# Side-chain substitutions in an antibody Fv modelled against a phage helix-turn-helix protein

The target is a helix-turn-helix DNA-binding protein, or possibly one domain of it, from an unclassified member of the Caudoviricetes.

Target sequence: MTRLTHTCLTSYMNHEVTLISTSEVAKAFGVGRPAVSRWVRSGKLKPALTTPGGHHKFDKAAIAALIEESTSGCITEPEQARSA

Starting antibody Fv: VH: QVQLVQSGAEVKKPGSSVKVSCKASGGTIRYLIISWVRQAPGQGLEWMGWIFAMLEAANYAQKFQGRVIITADESSNTAYMELNSLKSEDTAVYYCAKRQREEEKEGGKKVLKYKDIWGQGTMVTVSS VL: DIVLTQTPLSLPVSLGDQASISCRSSQSHVNPIVPNSRHWYLQKPGQSPKLLIYKISNRASGVPDRFSGSGSGTDFTLKISRVEAEDLGVYFCSQPDESNRITFGAGTKLELK

Predicted complex (target, then binder):
């Protein structure tokens, strides 16, 4: 079944990736940028890439799936899942 | 097959607070967004906020900002909504809800669709 | 703040009629991260609300095909091709803002003439 912290099924099956910034993620969740940075540092959210300047970029489709309360498309594989 | 069971009805005085619980069974709340919606008698639906336990993130409607606190306790698999400084216009049924993915058979094959799971509602009456 | 305006507020019908309910958003575009997050709910008397249509046009699980949704720009519409007794109740539309805070419309009561 799908998992929140992993590559969405759409990203796995579709090579077209739209990237969004930490600020865009923060706005979408209604939180500040520091909260998103904490999520990345604690491993709760994984960026798709990090620029040479150190800016995290996120897969837009993966973030949309988290926000839509749909766990079916984005939490398919527990690749970095915590053992209980 | 997550189910959401809410705490019982409450009668409160103006100026007090209420904390409604929403216990999940059949799955963990860690990966769920739990929303809170209220409905005053004879009125429409009013979204209050949501919580995403995994991210420790909550978001609130502007109307309730400063008066509502939504939390989750993963160990008891329970979400909570606390509303402070109660007024008579806060008299309402309070619901928790989540989106659920379902398989549905269509033409002999399975398709994935969504539905919502709603708690049964908690009547909160604020009166002197 | 987003305002959702539902029309009509009351819709009297006979069983078997076609019904159409409209929702207009004060904002012309949806959340850029989660586009098309415009939904329809039905609440029958004494019951919790039930999701009918999600993301403008997708029927929720268990919803019969006489329900359909469409929309463009600021407007989205729910249609019932042949009203049955079980369809009576109050219909609500919903939409998020850019920070995923939800607004509901005021509701449309579908009732017998």
């Amino acid at each position: 079944m799908t998992r929140l912290t992993h590559t969405c099924l759409t990203s796995y099956m579709n090579h077209e990736v739209t990237l969004i910034s930490t600020s865009e993620v923060a706005k979408a969740f209604g939180v500040g940028r520091p909260a998103v940075s904490r999520w990345v540092r604690s491993g709760k959210l994984k960026p798709a890439l990090t620029t040479p300047g150190g800016h995290h970029k996120f897969d837009k489709a993966a973030i949309a799936a988290l926000i839509e309360e749909s766990t079916s498309g984005c939490i398919t594989e527990p690749e970095q899942a915590r053992s209980a | 097959q997550v189910q959401l069971v809410q705490s019982g009805a409450e009668v409160k005085k103006p100026g007090s607070s209420v904390k409604v619980s929403c216990k999940a069974s059949g799955g963990t709340i860690r990966y769920l967004i739990i929303s809170w919606v209220r409905q005053a008698p004879g009125q429409g639906l009013e979204w209050m906020g949501w919580i995403f336990a995994m991210l420790e993130a909550a978001n609130y409607a502007q109307k309730f900002q400063g008066r509502v606190i939504i939390t989750a306790d993963e160990s008891s698999n329970t979400a909570y909504m606390e509303l402070n400084s109660l007024k008579s216009e806060d008299t309402a049924v309070y619901y928790c809800a989540k989106r659920q993915r379902e398989e549905e058979k269509e033409g002999g094959k399975k398709v994935l669709k969504y539905k919502d799971i709603w708690g049964q509602g908690t009547m909160v009456t604020v009166s002197s | 703040d987003i305002v959702l305006t539902q029309t009509p507020l009351s819709l009297p019908v006979s069983l078997g009629d076609q019904a159409s309910i409209s929702c207009r958003s004060s904002q012309s575009h949806v959340n850029p991260i989660v586009p098309n997050s415009r939904h329809w709910y039905l609440q029958k008397p004494g019951q919790s609300p039930k999701l009918l249509i999600y993301k403008i046009s997708n029927r929720a699980s268990g919803v019969p095909d006489r329900f359909s949704g469409s929309g463009s720009g600021t407007d989205f519409t729910l249609k019932i091709s042949r009203v049955e007794a079980e369809d009576l109740g109050v219909y609500f539309c919903s939409q998020p803002d850019e920070s995923n805070r939800i607004t509901f419309g005021a509701g449309t009561k579908l009732e017998l003439k």

The site combines hydrophobic residues, including F29, W39, A64, L66 and I67, with charged ones, including K27, K44, K60, E68 and E69. Most lie in helices, while K44 and E69 lie in loops.

Numbering is sequential along each chain. Antibody residues are labelled VH or VL, and unlabelled residues belong to the target. All structures and binding effects described here are computed, not measured. Each round applies three substitutions to the baseline, the best design up to that point, so individual contributions can only be inferred.

## Round 1: VH Y31L/VH R99H/VL E98V

In the starting design, VH Y31 (CDR-H1) rests against L4, VH R99 (CDR-H3) against E69 and VL E98 (CDR-L3) against K27. Introducing these substitutions is predicted to lower binding, and the baseline stands.

VH L31 only grazes S70, VH H99 makes no lasting contact, and VL V98 still meets K27. VL S99 loses its hydrogen bond to the K27 backbone. Contacts given up without replacement probably explain the decline.

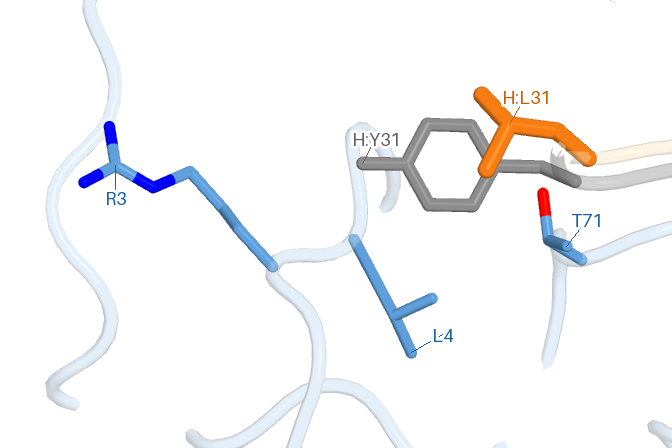
VH Y31L is shown near R3, L4 and T71, with the old side chain gray, the new one orange and target residues blue. These views use one predicted model apiece and draw its polar contacts as dashes; the text follows the consensus of the predictions, so the two can differ.

## Round 2: VH Y31D/VL V34L/VL N100Q

VH Y31 contacts L4, VL V34 (CDR-L1) covers A64, I67 and E68, and VL N100 (CDR-L3) lies against I67. With these substitutions in place, the model engages the target less well than the baseline does.

VH D31 merely brushes S70, T71 and I75. VL L34 keeps all three partners, and VL Q100 moves to A28. VL I33 loses A64 and the VL S99 hydrogen bond again disappears, so the cost may lie partly with neighboring residues.

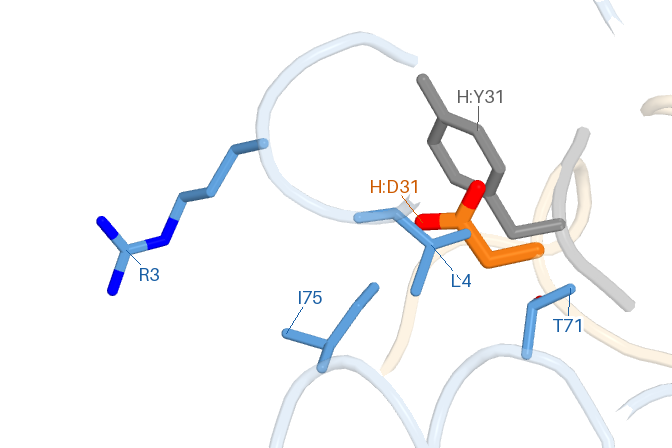
VH Y31D is shown with R3, L4, T71 and I75.

## Round 3: VH L32Y/VH K110L/VL V34L

VH L32 (CDR-H1) and VH K110 (CDR-H3) have no persistent target contact, while VL V34 covers A64, I67 and E68. Predicted affinity improves, and this design becomes the baseline.

VH Y32 skims S70, VH L110 stays clear of the target, and nearby VH L112 gains T7. VL L34 may fill the same helical surface more fully than valine, but it also appears in round 2, and the contacts do not identify the source of the gain.

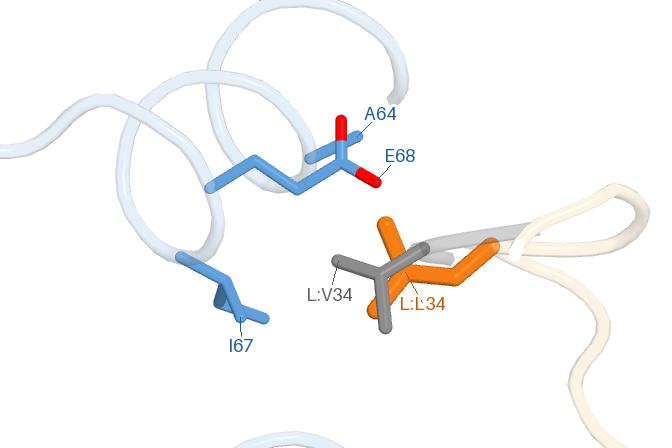
VL V34L is shown with A64, I67 and E68.

## Round 4: VH Y32I/VH F52L/VH L55N

VH Y32 skims S70. In CDR-H2, VH F52 contacts L66 and S70, and VH L55 lies against F29 and W39, with a backbone hydrogen bond to W39. Introducing this set is expected to lower binding sharply, and it is discarded.

The antibody repositions, with VH I32 on S70 and VH L52 on F29 and L66. VH N55 keeps its W39 interactions but loses F29, and the salt bridge from VH E56 to K44 breaks. A polar amide is probably a poor match for this aromatic patch.

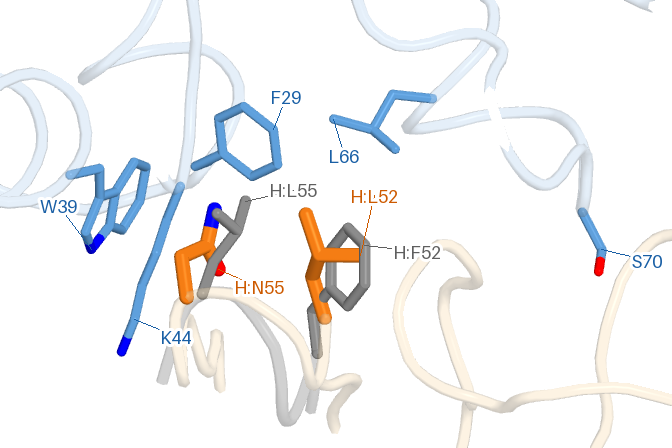
VH L55N/VH F52L is shown with F29, W39, K44 and L66.

## Round 5: VH Y32T/VH W50I/VH A57V

VH Y32 skims S70, while in CDR-H2 VH W50 contacts F29 and VH A57 contacts W39. With this set in place, modelled engagement is weaker than in the baseline.

In an altered pose, VH T32 brushes S70 and S72, and VH V57 reaches both V31 and W39. VH I50 no longer holds the target, although VH F52 picks up F29. Losing tryptophan's broad ring is the likeliest cost.

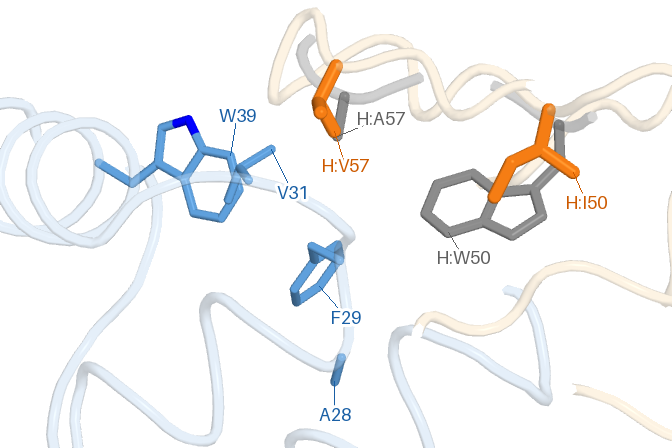
VH A57V/VH W50I is shown with F29, V31 and W39.

## Round 6: VH Y31K/VH F52L/VH A57V

In the baseline, VH Y31 touches A81, VH F52 touches L66 and S70, and VH A57 touches W39. Computed affinity improves, and all three substitutions are carried forward.

The antibody settles differently. VH K31 makes no stable contact, VH L52 meets F29, VH V57 spans F29 and W39, and VH M54 gains L66. E68 exchanges its salt bridge with VL K55 for one with VH R99 and gains a hydrogen bond from VL H39. Fuller hydrophobic coverage of F29 plausibly helps. Rounds 4 and 5 each contain one of these CDR-H2 substitutions, but alongside changes to VH L55 or VH W50, both intact here.

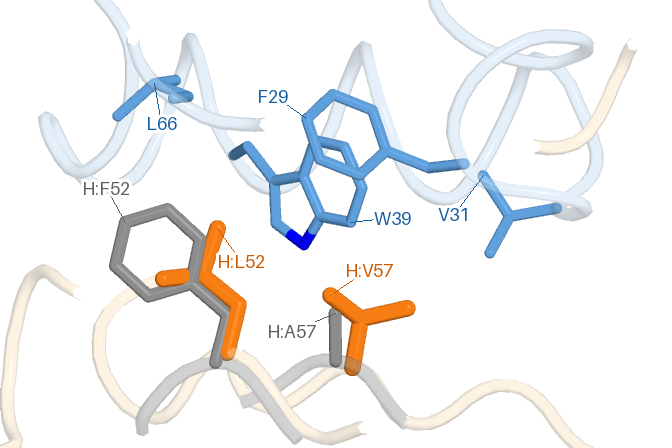
VH F52L/VH A57V is shown with F29, V31, W39 and L66, with the old binder superposed on the new pose.

## Round 7: VH I33L/VH L52F/VH L55F

VH I33 (CDR-H1) contacts I67, and VH L52 contacts F29. VH L55 touches F29, W39 and K44 and hydrogen-bonds to W39 through its backbone. Introducing this set is predicted to leave binding about the same, so the baseline is kept.

After some reorientation, VH L33 adds a backbone hydrogen bond to S70, VH F52 adds L66, and VH F55 extends to L45 and L66. The W39 hydrogen bond is lost, as are the VH E56 salt bridge and a hydrogen bond from VH N59 to the F29 backbone. Extra hydrophobic contact appears to offset the polar losses.

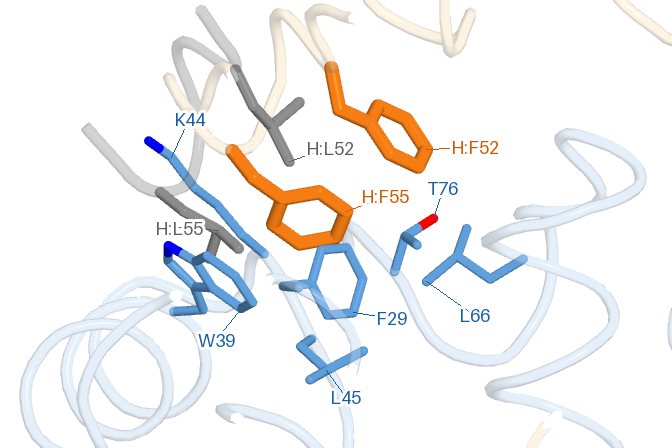
VH L55F/VH L52F is shown with F29, W39, K44, L45 and L66.

## Round 8: VH K105R/VH Y114R/VL I33R

In CDR-H3, VH K105 touches A84, and VH Y114 rests on E69 and hydrogen-bonds to the E69 and S70 backbone. VL I33 (CDR-L1) sits among I20, I63 and A64. With three arginines in place, predicted engagement is far weaker, and the baseline stands.

In the rearranged complex, VH R105 is disengaged, VH R114 pairs with E68, and VL R33 turns to E24 and K60, forming a salt bridge with E24. VL L34 loses A64, I67 and E68. The new charge pairs apparently cannot replace the hydrophobic fit of CDR-L1.

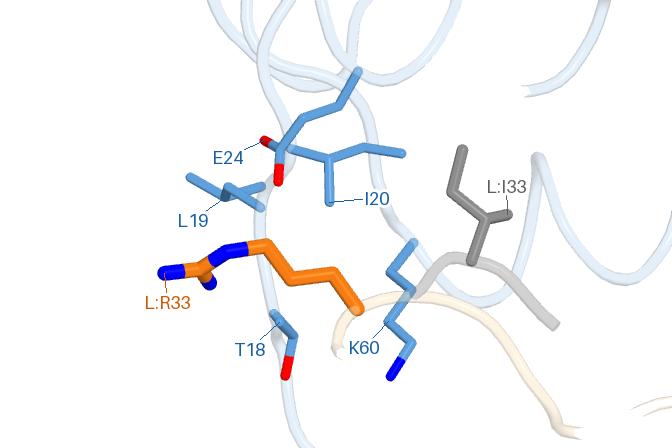
VL I33R is shown with I20, E24 and K60, with the old binder superposed on the new pose.

## Round 9: VH L52Y/VH E56D/VH E103P

VH L52 contacts F29, VH E56 (CDR-H2) forms a salt bridge with K44, and VH E103 (CDR-H3) has no regular partner. Computed affinity falls steeply, and the set is dropped.

The binding geometry changes. VH Y52 meets L66 instead of F29, and neither VH D56 nor VH P103 engages the target. VH M54 loses L66, VH N59 loses F29, and VL K55 replaces VH R99 at E68. Aspartate may be too short to reach K44, and the tyrosine hydroxyl may fit the hydrophobic patch poorly.

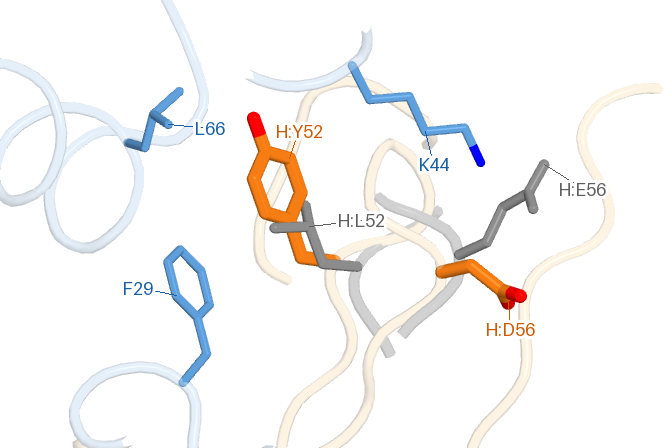
VH L52Y/VH E56D is shown with F29, K44 and L66.

## Round 10: VH N59Y/VH E103R/VL K55H

VH N59 (CDR-H2) hydrogen-bonds to the F29 backbone, VH E103 is unengaged, and VL K55 (CDR-L2) lightly touches E68 and E69. Introducing these substitutions is predicted to lower binding greatly, leaving the baseline unchanged.

With the antibody displaced, VH Y59 lies against G30, VH R103 finds no partner, and VL H55 hydrogen-bonds to E68. Losing the F29 bond and a positive charge near two glutamates may contribute, but the contacts do not fully explain so large a drop.

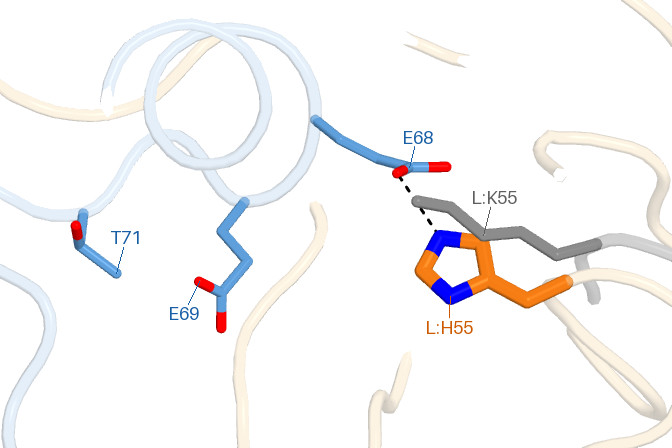
VL K55H is shown with E68, E69 and T71.

## Round 11: VH W50V/VH M54Y/VL P32D

VH W50 contacts F29, VH M54 (CDR-H2) contacts L66, and VL P32 (CDR-L1) forms a backbone hydrogen bond with K60. With this set in place, the target is engaged less well in the model, and the baseline remains.

VL D32 preserves the backbone bond in a changed pose. VH V50 has no lasting contact, VH Y54 moves to K44, and VH N59 and VH R99 lose their bonds to F29 and E68. As in round 5, a smaller aliphatic residue seems unable to replace the tryptophan.

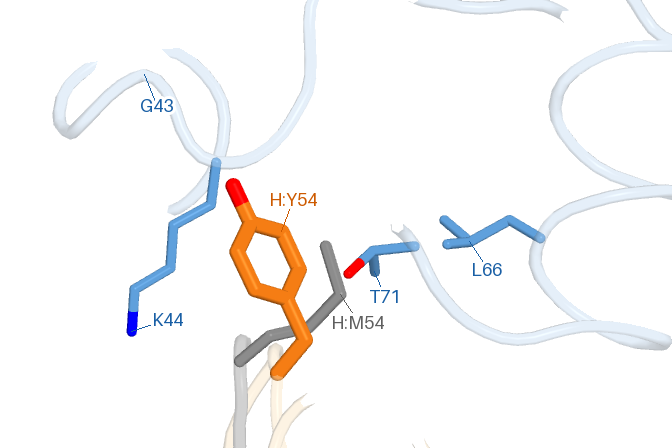
VH M54Y is shown with G43, K44, L66 and T71.

## Round 12: VH Y32G/VH L55I/VH V57T

VH Y32 grazes E69, VH L55 touches F29, W39 and K44, and VH V57 spans F29 and W39. Predicted affinity diminishes, and the set is not retained.

The complex adjusts, leaving VH G32 only faintly in touch with L66, I67 and E69. VH I55 loses K44, VH T57 loses F29, and the VH R99 salt bridge breaks. Earlier branching at VH 55 and a hydroxyl at VH 57 probably reduce coverage of the aromatic patch.

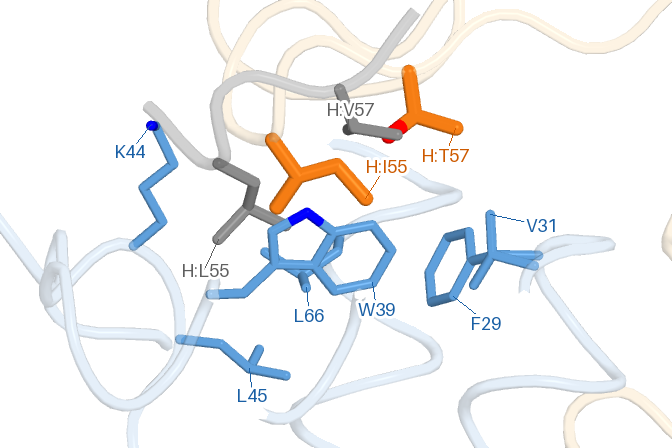
VH L55I/VH V57T is shown with F29, W39 and K44.

## Round 13: VH I33L/VL R38L/VL N100Q

VH I33 and VL N100 both contact I67, while VL R38 (CDR-L1) has no consistent partner. Introducing this set is expected to raise binding, and it becomes the baseline.

In the resulting pose, VH L33 and VL Q100 keep I67, and the glutamine adds a hydrogen bond to the A28 backbone. VL L38 remains unengaged. VH Y114 now lies against E68 and hydrogen-bonds to it, and VH E56 lies against K44. These gains may outweigh the loss of I20 and I63 by VL I33 and of a hydrogen bond from VL S37 to E68.

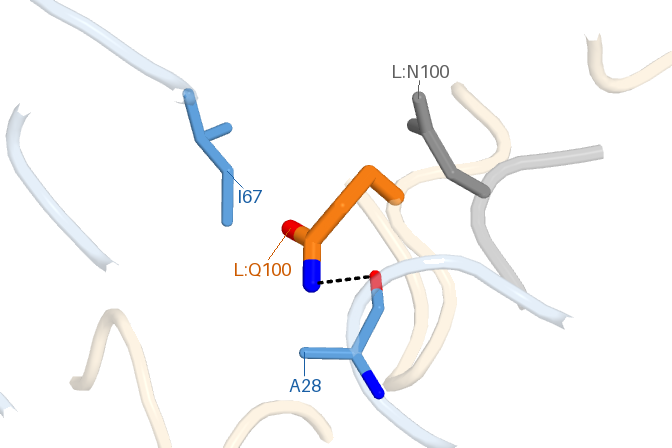
VL N100Q is shown with A28 and I67.

## Round 14: VH E103V/VL L34I/VL S99W

VH E103 is unengaged, VL L34 covers A64, I67 and E68, and VL S99 (CDR-L3) hydrogen-bonds to the K27 backbone. With these substitutions in place, computed engagement is much weaker, and the baseline stands.

VH V103 reaches I75, and VL I34 keeps the same partners. VL W99 lies against K27 and G30 without the hydrogen bond, while VL Q100 loses I67 and its bond to A28. The bulky ring probably disturbs both backbone anchors of CDR-L3.

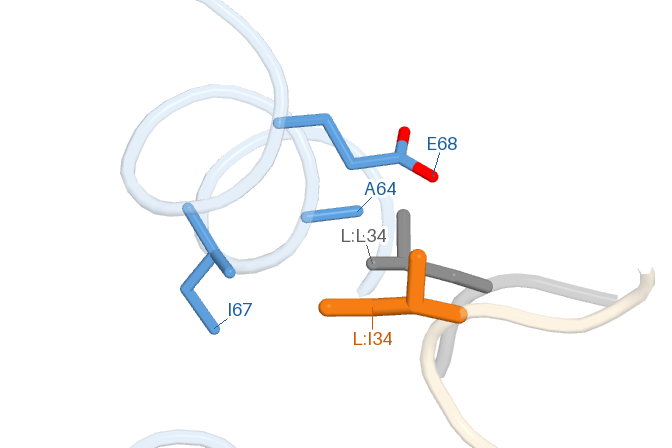
VL L34I is shown with A64, I67 and E68.

## Round 15: VH Y32M/VH E103P/VH Y114L

VH Y32 skims S70 and T71, VH E103 is unengaged, and VH Y114 contacts and hydrogen-bonds to E68. Predicted affinity is roughly retained, and the baseline is kept.

VH M32 and VH P103 make no firm contact, and VL-independent contact from VH L114 to E68 is only slight. VH R101 forms a salt bridge with E68, which may compensate. The proline's tolerance here suggests that the CDR-H2 changes drive the decline in round 9.

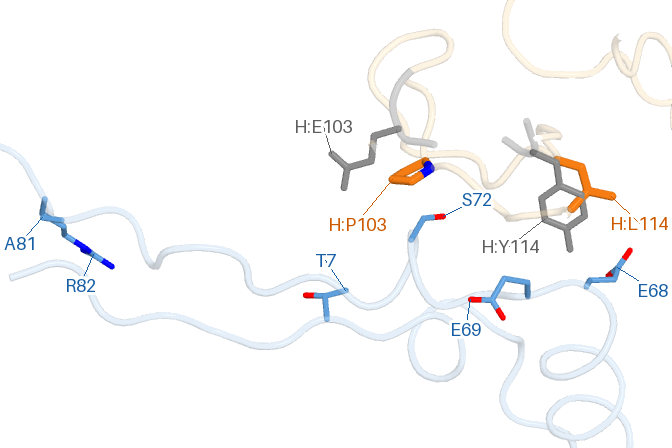
VH E103P/VH Y114L is shown with E68, E69, S72 and R82.

## Round 16: VH L52A/VL I33L/VL S99P

VH L52 contacts F29, VL I33 contacts A28 and A64, and VL S99 bonds to the K27 backbone. Introducing this set is predicted to lower binding substantially, and it is discarded.

The antibody shifts. VH A52 loses F29, VL L33 lies against K60, I63 and A64, and VL P99 touches G30 but cannot donate a hydrogen bond. VH M54 loses L66, and VL L34 loses I67. Weakening both chains' contacts at once probably accounts for the size of the drop.

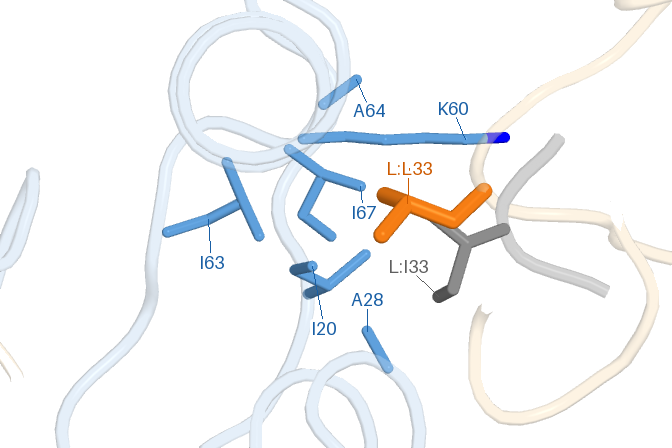
VL I33L is shown with A28, K60, I63 and A64.

## Round 17: VH K31L/VH Y32L/VL L34Y

VH K31 is unengaged, VH Y32 skims S70 and T71, and VL L34 covers A64, I67 and E68. With this set in place, modelled engagement is far weaker, and the baseline remains.

In a displaced pose, VH L31 brushes S70 and VH L32 meets T71. VL Y34 loses I67, and VH E56 no longer lies against K44. Tyrosine may be too large for the helical surface that the aliphatic residues cover.

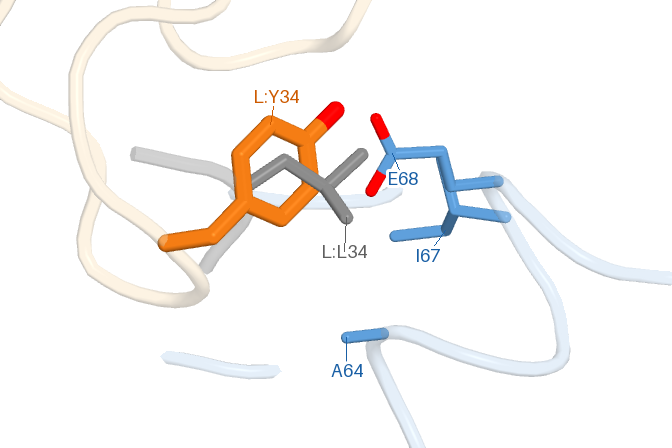
VL L34Y is shown with A64, I67 and E68.

## Round 18: VH K31Y/VL L34V/VL Q100N

These substitutions restore three starting residues. VH K31 is unengaged, VL L34 covers A64, I67 and E68, and VL Q100 contacts I67 and bonds to the A28 backbone. Computed affinity is about the same, and the baseline is kept.

Despite a change in pose, VL V34 and VL N100 preserve these interactions, and VH Y31 touches S72. VL I33 trades A28 for I20 and I63, and VH Y114 releases E68. The A28 bond therefore does not require glutamine, and the earlier predicted gains may rest largely on the other retained substitutions.

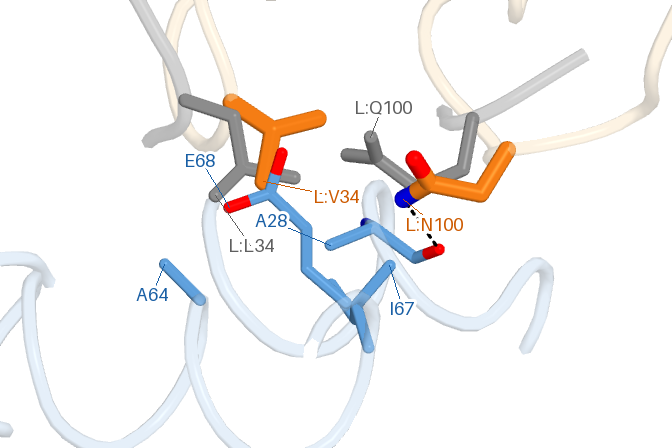
VL L34V/VL Q100N is shown with A28, A64, I67 and E68.

## The resulting design

The best design is that of round 13. It carries VH Y31K/L32Y/I33L/F52L/A57V/K110L and VL V34L/R38L/N100Q. It is predicted to bind far better than the starting antibody, and its interface is modelled with confidence.

Final sequence: VH: QVQLVQSGAEVKKPGSSVKVSCKASGGTIRKYLISWVRQAPGQGLEWMGWILAMLEVANYAQKFQGRVIITADESSNTAYMELNSLKSEDTAVYYCAKRQREEEKEGGKLVLKYKDIWGQGTMVTVSS VL: DIVLTQTPLSLPVSLGDQASISCRSSQSHVNPILPNSLHWYLQKPGQSPKLLIYKISNRASGVPDRFSGSGSGTDFTLKISRVEAEDLGVYFCSQPDESQRITFGAGTKLELK

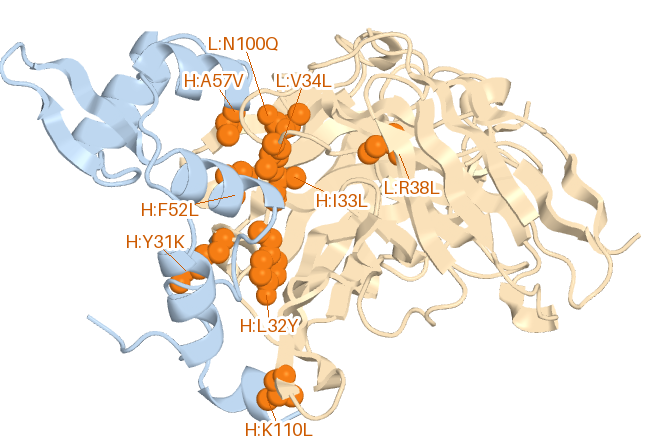
The final complex is shown with the target pale blue, the binder pale orange and side chains that differ from the start as orange spheres.

## What the target wants from a binder

The predictions favor hydrophobic coverage of two surfaces. CDR-H2 covers F29, W39 and L66 with tryptophan at VH 50, leucine at VH 52 and VH 55, methionine at VH 54 and valine at VH 57. Phenylalanines at VH 52 and VH 55 are tolerated in the set tested. The A64 and I67 helix face suits aliphatic residues: isoleucine at VL 33, leucine or valine at VL 34, and leucine at VH 33.

Around these surfaces, the predictions favor polar groups of suitable reach. VL S99, an amide at VL 100 and VH N59 bond to the backbone of K27, A28 and F29, and VH E56 pairs with K44. E68 and E69 accept several partners, with VL K55, VH R101 and VH Y114 serving in the final design. VH 31 and VH 32 make only peripheral contacts.

The predictions disfavor sets that shrink VH W50 or VH E56, put alanine or tyrosine at VH 52, or place polar side chains at VH 55 or VH 57. The same holds for arginine or leucine at VL 33, tyrosine at VL 34, and replacements of VL S99 that remove its hydrogen bond. Because substitutions always come in groups, these preferences remain inferences.